# Minibinder design against a Planococcus XRE family regulator

The target was a DNA-binding XRE family transcriptional regulator from Planococcus.

Target sequence: MFNKKLQSLRKSKKMTQDELANRLSINRGTYANYERGHRQPDFETLIKIADYFEVTTDYLLGRNEYAHGVSKEEPSVYLQLGLDRDEFESLTAYQQEALNWAANNDYLQFKNKSDDIMDMIERIEIAYEVDKVMKKRKKNNK

Starting binder sequence: PRLSPEERERIVERLAREVERIAREKGLDIDEVISALLIVMISNPELPSVEEIARMLRELLASR

Here is the predicted structure of the unmutated complex.
Amino acid sequence: MFNKKLQSLRKSKKMTQDELANRLSINRGTYANYERGHRQPDFETLIKIADYFEVTTDYLLGRNEYAHGVSKEEPSVYLQLGLDRDEFESLTAYQQEALNWAANNDYLQFKNKSDDIMDMIERIEIAYEVDKVMKKRKKNNK
Amino acid sequence: PRLSPEERERIVERLAREVERIAREKGLDIDEVISALLIVMISNPELPSVEEIARMLRELLASR
């Protein structure tokens, strides 16, 4: 539901309703009604919300389980790590691929953005490479 | 990246061997050991040695 996704995104950035409403130039009472599900945003407001959180409108509306609207897995992990879109896009394609893989792991709970995020990404890359090696070995050993 | 491509490839190869060995020892699916590996990697402030990672994997998986 849009209202619950909006609330989750706000809390992931550790913002109050007042702070986010002010950031988006939305009336505070109107914003509160968005989160309660008493009001739906208009198209322009939906786009502002999507742009701010770097997610698609389809994700906000529950039409797509992937925040970035691609048919293959997009990493929600960068949101969990506290990366913004610009920081994620500055990563190599391979680093992005590794983060997508990590985001689909059922056993993970990522911490908020930490001191050495680039070091953590490197460690995730190494785990991803090991997974790829193991899948290659399964193929060759059948 | 902080590691050279050669260092990273060497570490990856060694870890792959440990993952396979641990999975065989404990009768676990490779994917379960890989998930544990990812947890070890994100739970540490720096990259542990392969030996330390293998020890942590065995500890994490000990009750399986």

All structures and binding outcomes described here were predicted by computation, and none was measured experimentally.

## Variant 1: M41L

M41L left predicted binding unchanged. In the binder's second helix, Met41 had rested against target Arg123 and Ile126, with a backbone hydrogen bond to Arg123. Leucine preserved these interactions and also reached target Ala127, although binder Leu37 lost its own contact there. Either hydrophobic side chain seemed to suit the site. The starting sequence remained the working design.

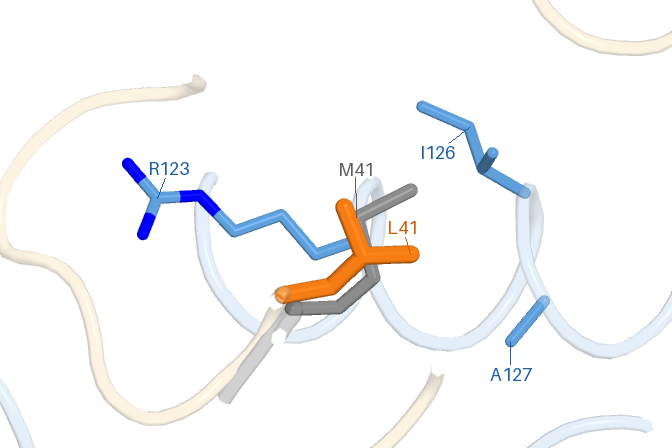
M41L beside target Arg123, Ile126 and Ala127, with the old side chain in gray, the new one in orange and target residues in blue. Each close-up shows one of several predicted models, with close polar atoms joined by dashes; only those that persist from model to model count as bonds in the text.

## Variant 2: R8Y/L47W

With R8Y/L47W, predicted binding stayed about the same. Tyrosine at position 8, in the binder's first helix, gave up arginine's salt bridge to target Glu125 but stayed against Ile126 and reached Glu129. In a binder loop, the larger Trp47 extended leucine's coverage of target Arg123 and Ile126 to Asp119 and Glu122. The added aromatic surface may have offset the lost charge pair. Neither substitution was kept.

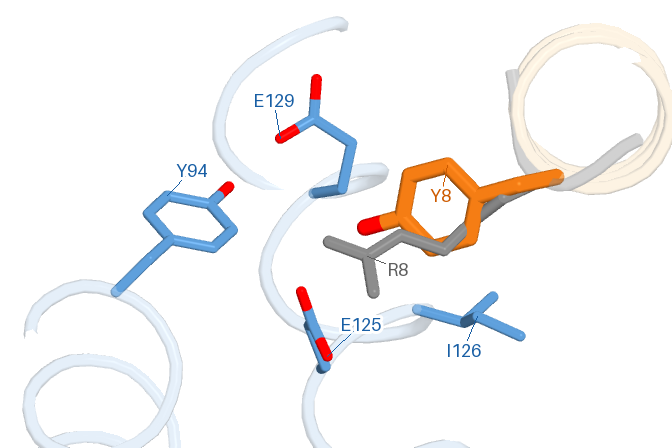
R8Y with target Tyr94, Glu125, Ile126 and Glu129.

## Variant 3: I34L

I34L made no appreciable difference to predicted binding. Ile34, in the binder's second helix, had touched target Trp101, Val130 and Asp131. Leucine, the same size but branched differently, traded Trp101 for Met134. One hydrophobic partner apparently served as well as the other, and isoleucine stayed.

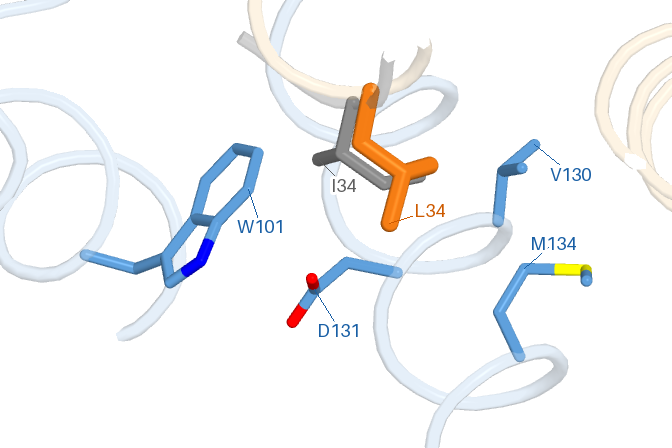
I34L among target Trp101, Val130, Asp131 and Met134.

## Variant 4: L37R

L37R sharply reduced predicted binding. Leu37, in the binder's second helix, had sat against target Ala127 and Val130. With arginine, the binder could not be placed reliably, so no new contacts could be assigned. A long, positively charged side chain was probably hard to accommodate beside these small nonpolar residues. The variant was discarded.

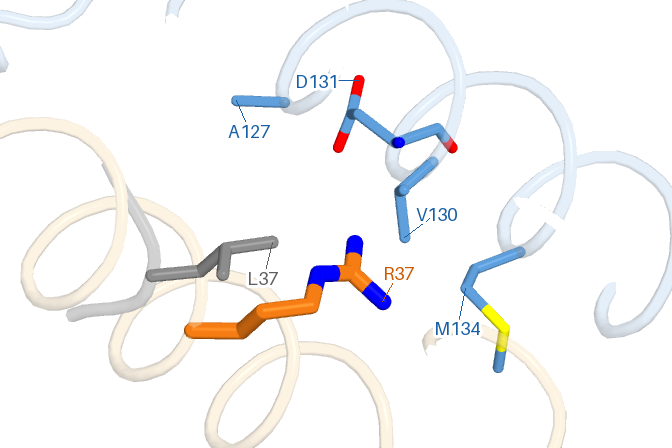
L37R near target Ala127, Val130, Asp131 and Met134.

## Variant 5: P45E

Predicted binding was unchanged by P45E. This binder loop residue hydrogen-bonded to target Arg123 through its backbone, which glutamate did just as proline had. The new carboxylate formed no salt bridge with the arginine, suggesting that the main chain mattered more than the side chain here. Proline was retained.

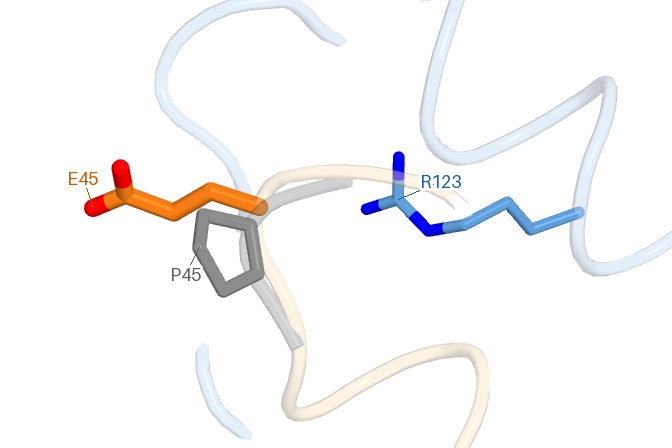
P45E next to target Arg123.

## Variant 6: R2Y/V19R/L38E

The combination R2Y/V19R/L38E greatly reduced predicted binding and yielded no dependable model of the complex. Beforehand, Arg2 in the binder's opening loop had formed a salt bridge with target Asp119, Val19 in the first helix had touched target Met134, and Leu38 in the second had nestled against target Trp101, Ala102 and Asn105.

The variant removed a charge that paired with the target and put charges at two largely nonpolar sites. Burying glutamate beside a tryptophan was plausibly costly, but no single substitution could be blamed. All three were dropped.

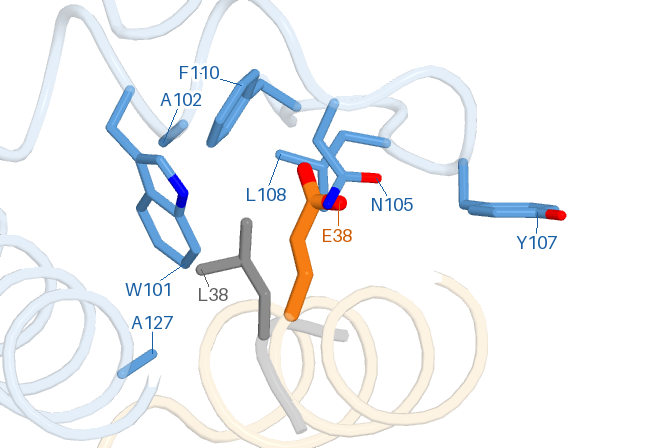
L38E, laid onto the earlier design's pose, with target Trp101, Ala102, Asn105, Tyr107, Leu108, Phe110 and Ala127.

## Variant 7: I30A/S35N

For I30A/S35N, predicted binding held steady. Both positions lay in the binder's second helix. Alanine at 30 only grazed target Met134, which isoleucine had contacted firmly, while asparagine at 35 leaned on target Tyr107 as serine had. The Met134 contact from position 30 therefore looked dispensable in this pairing. The working design stayed as it was.

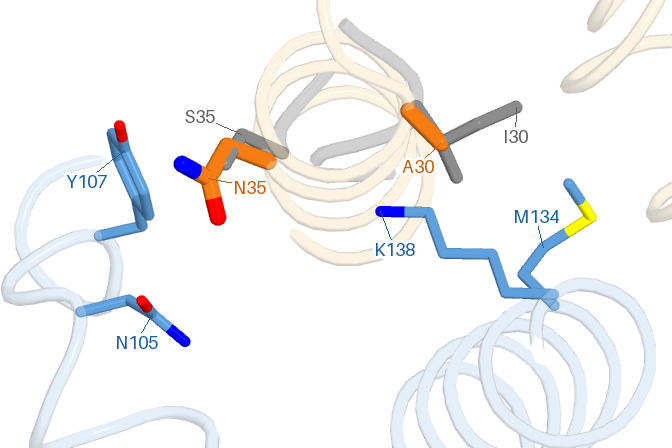
S35N and I30A with target Asn105, Tyr107, Met134 and Lys138.

## Variant 8: L3A

L3A had little effect on predicted binding. Leu3, in the binder's opening loop, had lain against target Glu122 and made a backbone hydrogen bond to it. Alanine lost the bond and scarcely reached the glutamate, suggesting that this peripheral contact contributed little. The substitution was not adopted.

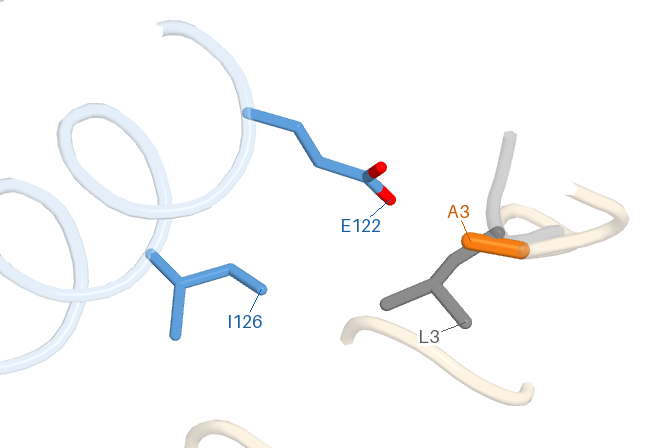
L3A near target Glu122 and Ile126.

## Variant 9: P1S/L47M

P1S/L47M improved predicted binding. At the binder's N-terminus, proline had only brushed target Glu122, whereas serine hydrogen-bonded to it. In the loop after the second helix, Met47 kept leucine's contact with target Arg123 but not with Ile126. The new hydrogen bond or a better fit of the flexible methionine could have helped, and this variant did not separate the two. It became the working design.

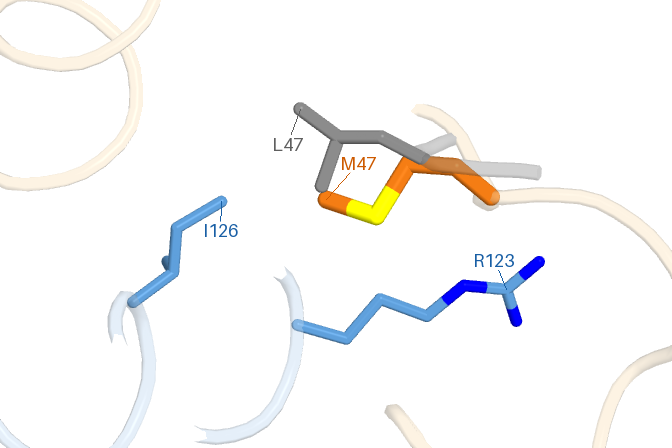
L47M beside target Arg123 and Ile126.

## Variant 10: I30V

Predicted binding remained level with I30V. Valine is one carbon smaller than isoleucine, yet it still reached target Met134 from the binder's second helix. Together with the earlier alanine, this suggested that position 30 was undemanding about size. Isoleucine was kept.

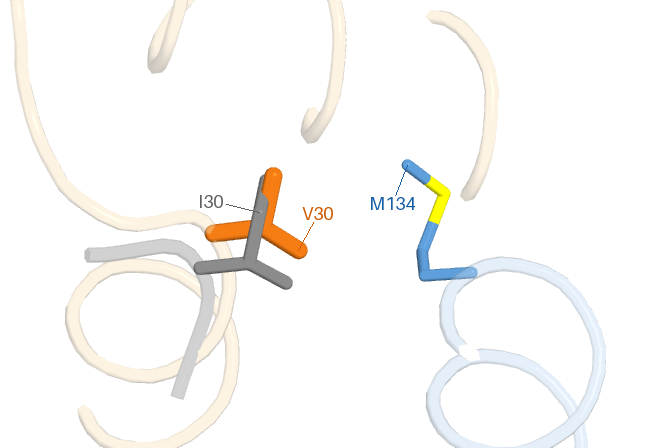
I30V against target Met134.

## Variant 11: S35E/M47L

S35E/M47L produced no clear change in predicted binding. Binder Ser35 had hydrogen-bonded to target Asn105 in the working design, while glutamate bonded to and lay against target Tyr107 instead. Restoring binder Leu47 recovered the contact with target Ile126 alongside Arg123, and binder Ile42 lost touch with target Met120. The substitutions may each have been neutral or may have cancelled out, and neither was carried forward.

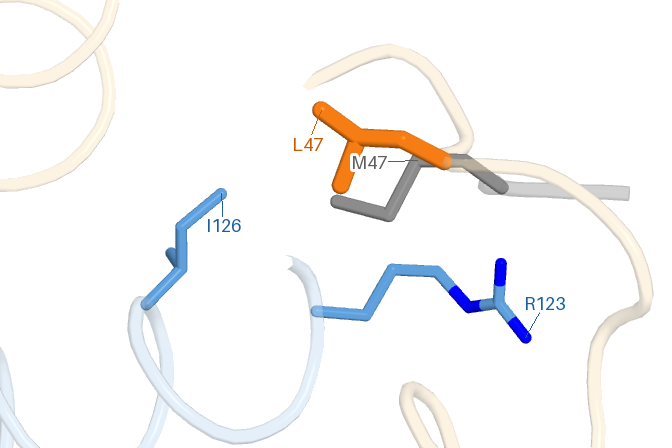
M47L with target Arg123 and Ile126.

## Variant 12: I42V

I42V on its own improved predicted binding. Ile42, at the end of the binder's second helix, had occupied a hydrophobic cluster formed by target Phe110, Met120 and Ile124. Valine held on to those partners and added Leu108. A smaller side chain making wider contact suggested a tight pocket in which valine seated more easily. Val42 joined the working design.

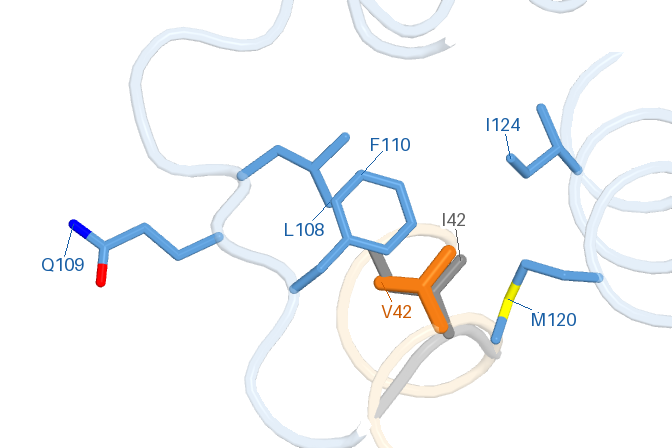
I42V among target Leu108, Gln109, Phe110, Met120 and Ile124.

## Variant 13: M47L

Made alone, M47L reduced predicted binding. Leucine again added target Ile126 to the Arg123 contact, and binder Arg8 gained a salt bridge to target Glu122. However, binder Leu38 lost target Ala127 and binder Val42 lost target Met120.

Branched leucine may have nudged the neighboring helix out of its best fit. The same reversal had shown no net cost when accompanied by Glu35 and Ile42, so the preference might depend on context. Met47 stayed.

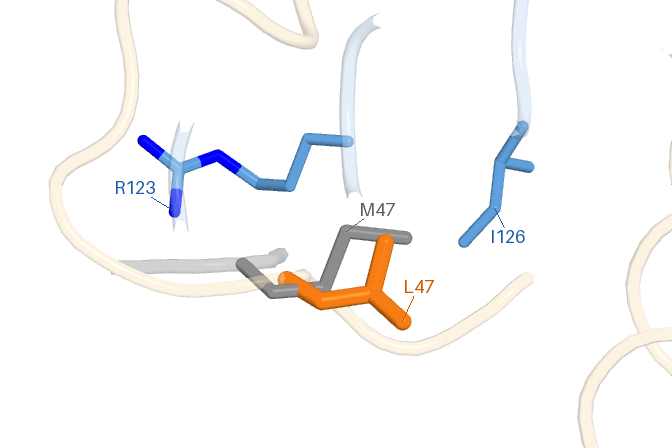
M47L alongside target Arg123 and Ile126.

## Variant 14: E32D/V42I

Predicted binding was reduced by E32D/V42I. Binder position 32, in the second helix, made no lasting target contact as either acid. Isoleucine at 42 kept target Leu108, Phe110 and Met120, exchanged Ile124 for Lys111, and formed a main-chain hydrogen bond with Asn112. Along the same helix, binder Leu37 lost target Ala127 and binder Leu38 lost target Asn105.

This agreed with the earlier preference for valine, although aspartate, which favors helices less than glutamate does, might also have contributed. The pair was rejected.

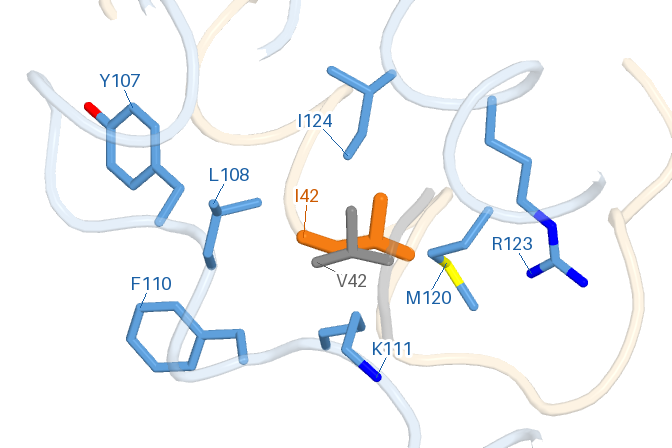
V42I with target Tyr107, Leu108, Phe110, Lys111, Met120, Arg123 and Ile124.

## Variant 15: L38M/E46G

L38M/E46G left predicted binding where it was. Methionine at binder position 38 kept target Trp101, Ala102 and Ile124 and gained Tyr107, but lost Asn105, Leu108 and Ala127. In the binder loop, Gly46 made a backbone hydrogen bond to target Arg123, which glutamate had hardly approached. That bond may have compensated for the narrower packing.

Binder Val42 also lost target Met120, so that loss did not always accompany weaker predicted binding. Neither substitution was retained.

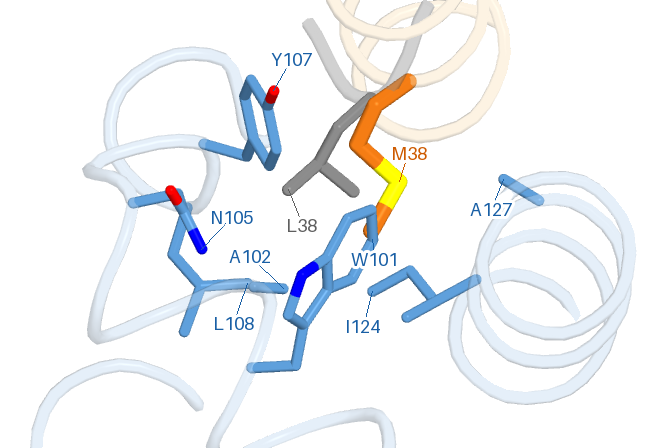
L38M among target Trp101, Ala102, Asn105, Tyr107, Leu108, Ile124 and Ala127.

## Variant 16: A16R/S43V/E46A

With A16R/S43V/E46A, predicted binding was reduced. Ala16, in the binder's first helix, had only skimmed the target. Arginine pressed against target Val133, Met134 and Arg137, bringing two positive charges together, and the salt bridge from binder Glu20 to Arg137 disappeared.

In the binder loop, Val43 lost serine's backbone hydrogen bond to target Asn112, while Ala46 stayed as marginal to target Arg123 as glutamate had been. Repulsion and the lost bonds were plausible causes, but their shares were unresolved. The variant was set aside.

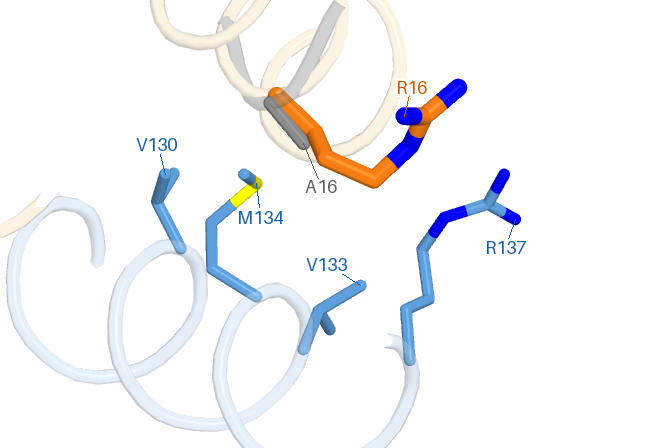
A16R near target Val130, Val133, Met134 and Arg137.

## Variant 17: L37F

After L37F, predicted binding was essentially unchanged. Phenylalanine met target Ala127 and Val130 just as leucine had. Binder Leu38 lost target Ile124 and Ala127, while binder Ile39 gained target Tyr107. The ring seemed to be accommodated by small shifts with no net benefit, so Leu37 remained.

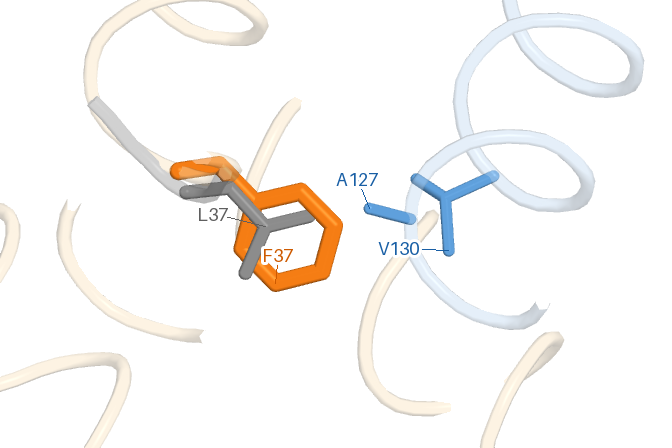
L37F against target Ala127 and Val130.

## Variant 18: I11V/L37D/L57I

I11V/L37D/L57I improved predicted binding. Position 11, in the binder's first helix, made only glancing contact with target Ile126 before and after, and position 57, in the third, had no persistent target contact. Asp37 gave up leucine's packing against target Val130 and only just reached Ala127. Nearby, binder Ile34 moved from target Val130 to Met134, binder Ser35 hydrogen-bonded to target Asn105, and binder Ile39 met target Tyr107.

These contacts did not clearly explain the gain, and no substitution was isolated. Since position 37 accepted aspartate here, arginine's earlier effect may have reflected its length or positive sign rather than charge as such. All three substitutions were carried forward.

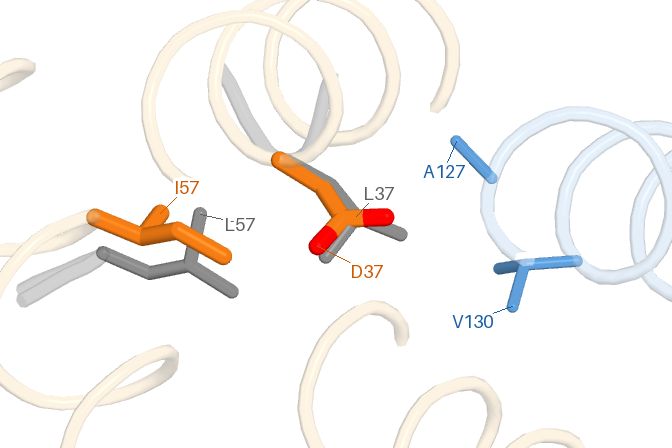
L37D and L57I, with target Ala127 and Val130.

## The final design

Variant 18 was the best design overall, carrying P1S/I11V/L37D/I42V/L47M/L57I. Its predicted binding was greatly improved over the start, and its interface was modelled with confidence.

Final binder sequence: SRLSPEERERVVERLAREVERIAREKGLDIDEVISADLIVMVSNPEMPSVEEIARMIRELLASR

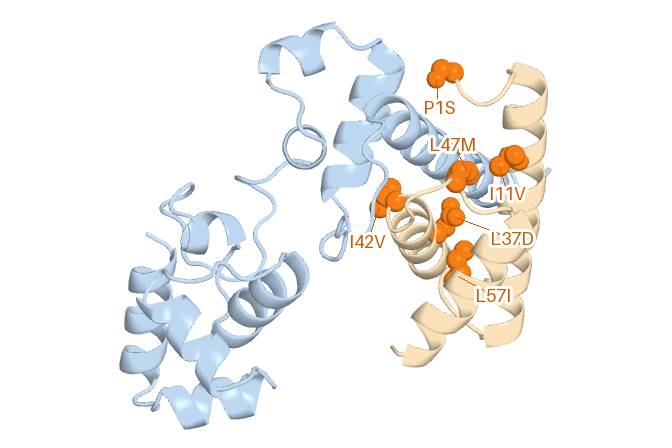
The whole final complex, with the target in pale blue, the binder in pale orange and the side chains that differ from the start as orange spheres.

## What this target wants from a binder

The predictions favored a largely hydrophobic second helix. Binder Leu38 filled the site lined by target Trp101, Ala102, Leu108, Ile124 and Ala127, and binder Ile39 covered target Tyr107 and Leu108. At position 42, valine was preferred to isoleucine against target Phe110, Met120 and Ile124. Positions 34 and 41 accepted leucine as readily as the original isoleucine and methionine. From the binder's first helix, Val12, Leu15 and Val19 supplied nonpolar cover for target Val130.

Target Arg123 was held by backbone hydrogen bonds from binder residues 41, 44 and 45, and by Met47, which was favored over leucine in the Val42 background. The final model also paired opposite charges: binder Arg2 with target Asp116 and Asp119, binder Arg8 with target Glu125, binder Glu20 with target Arg137, and binder Asp31 with target Lys135. Most of these pairs were never tested alone. Binder positions 3, 30, 35 and 45 tolerated the changes tried.

The clearest thing to avoid, according to the predictions, was arginine at binder position 37, although leucine, phenylalanine and, in combination, aspartate were all accepted there. With less certainty, because the substitutions came in groups, the predictions also argued against placing charges at the nonpolar positions 19 and 38, putting a positive side chain beside target Arg137, and disturbing the binder loop's backbone bond to target Asn112.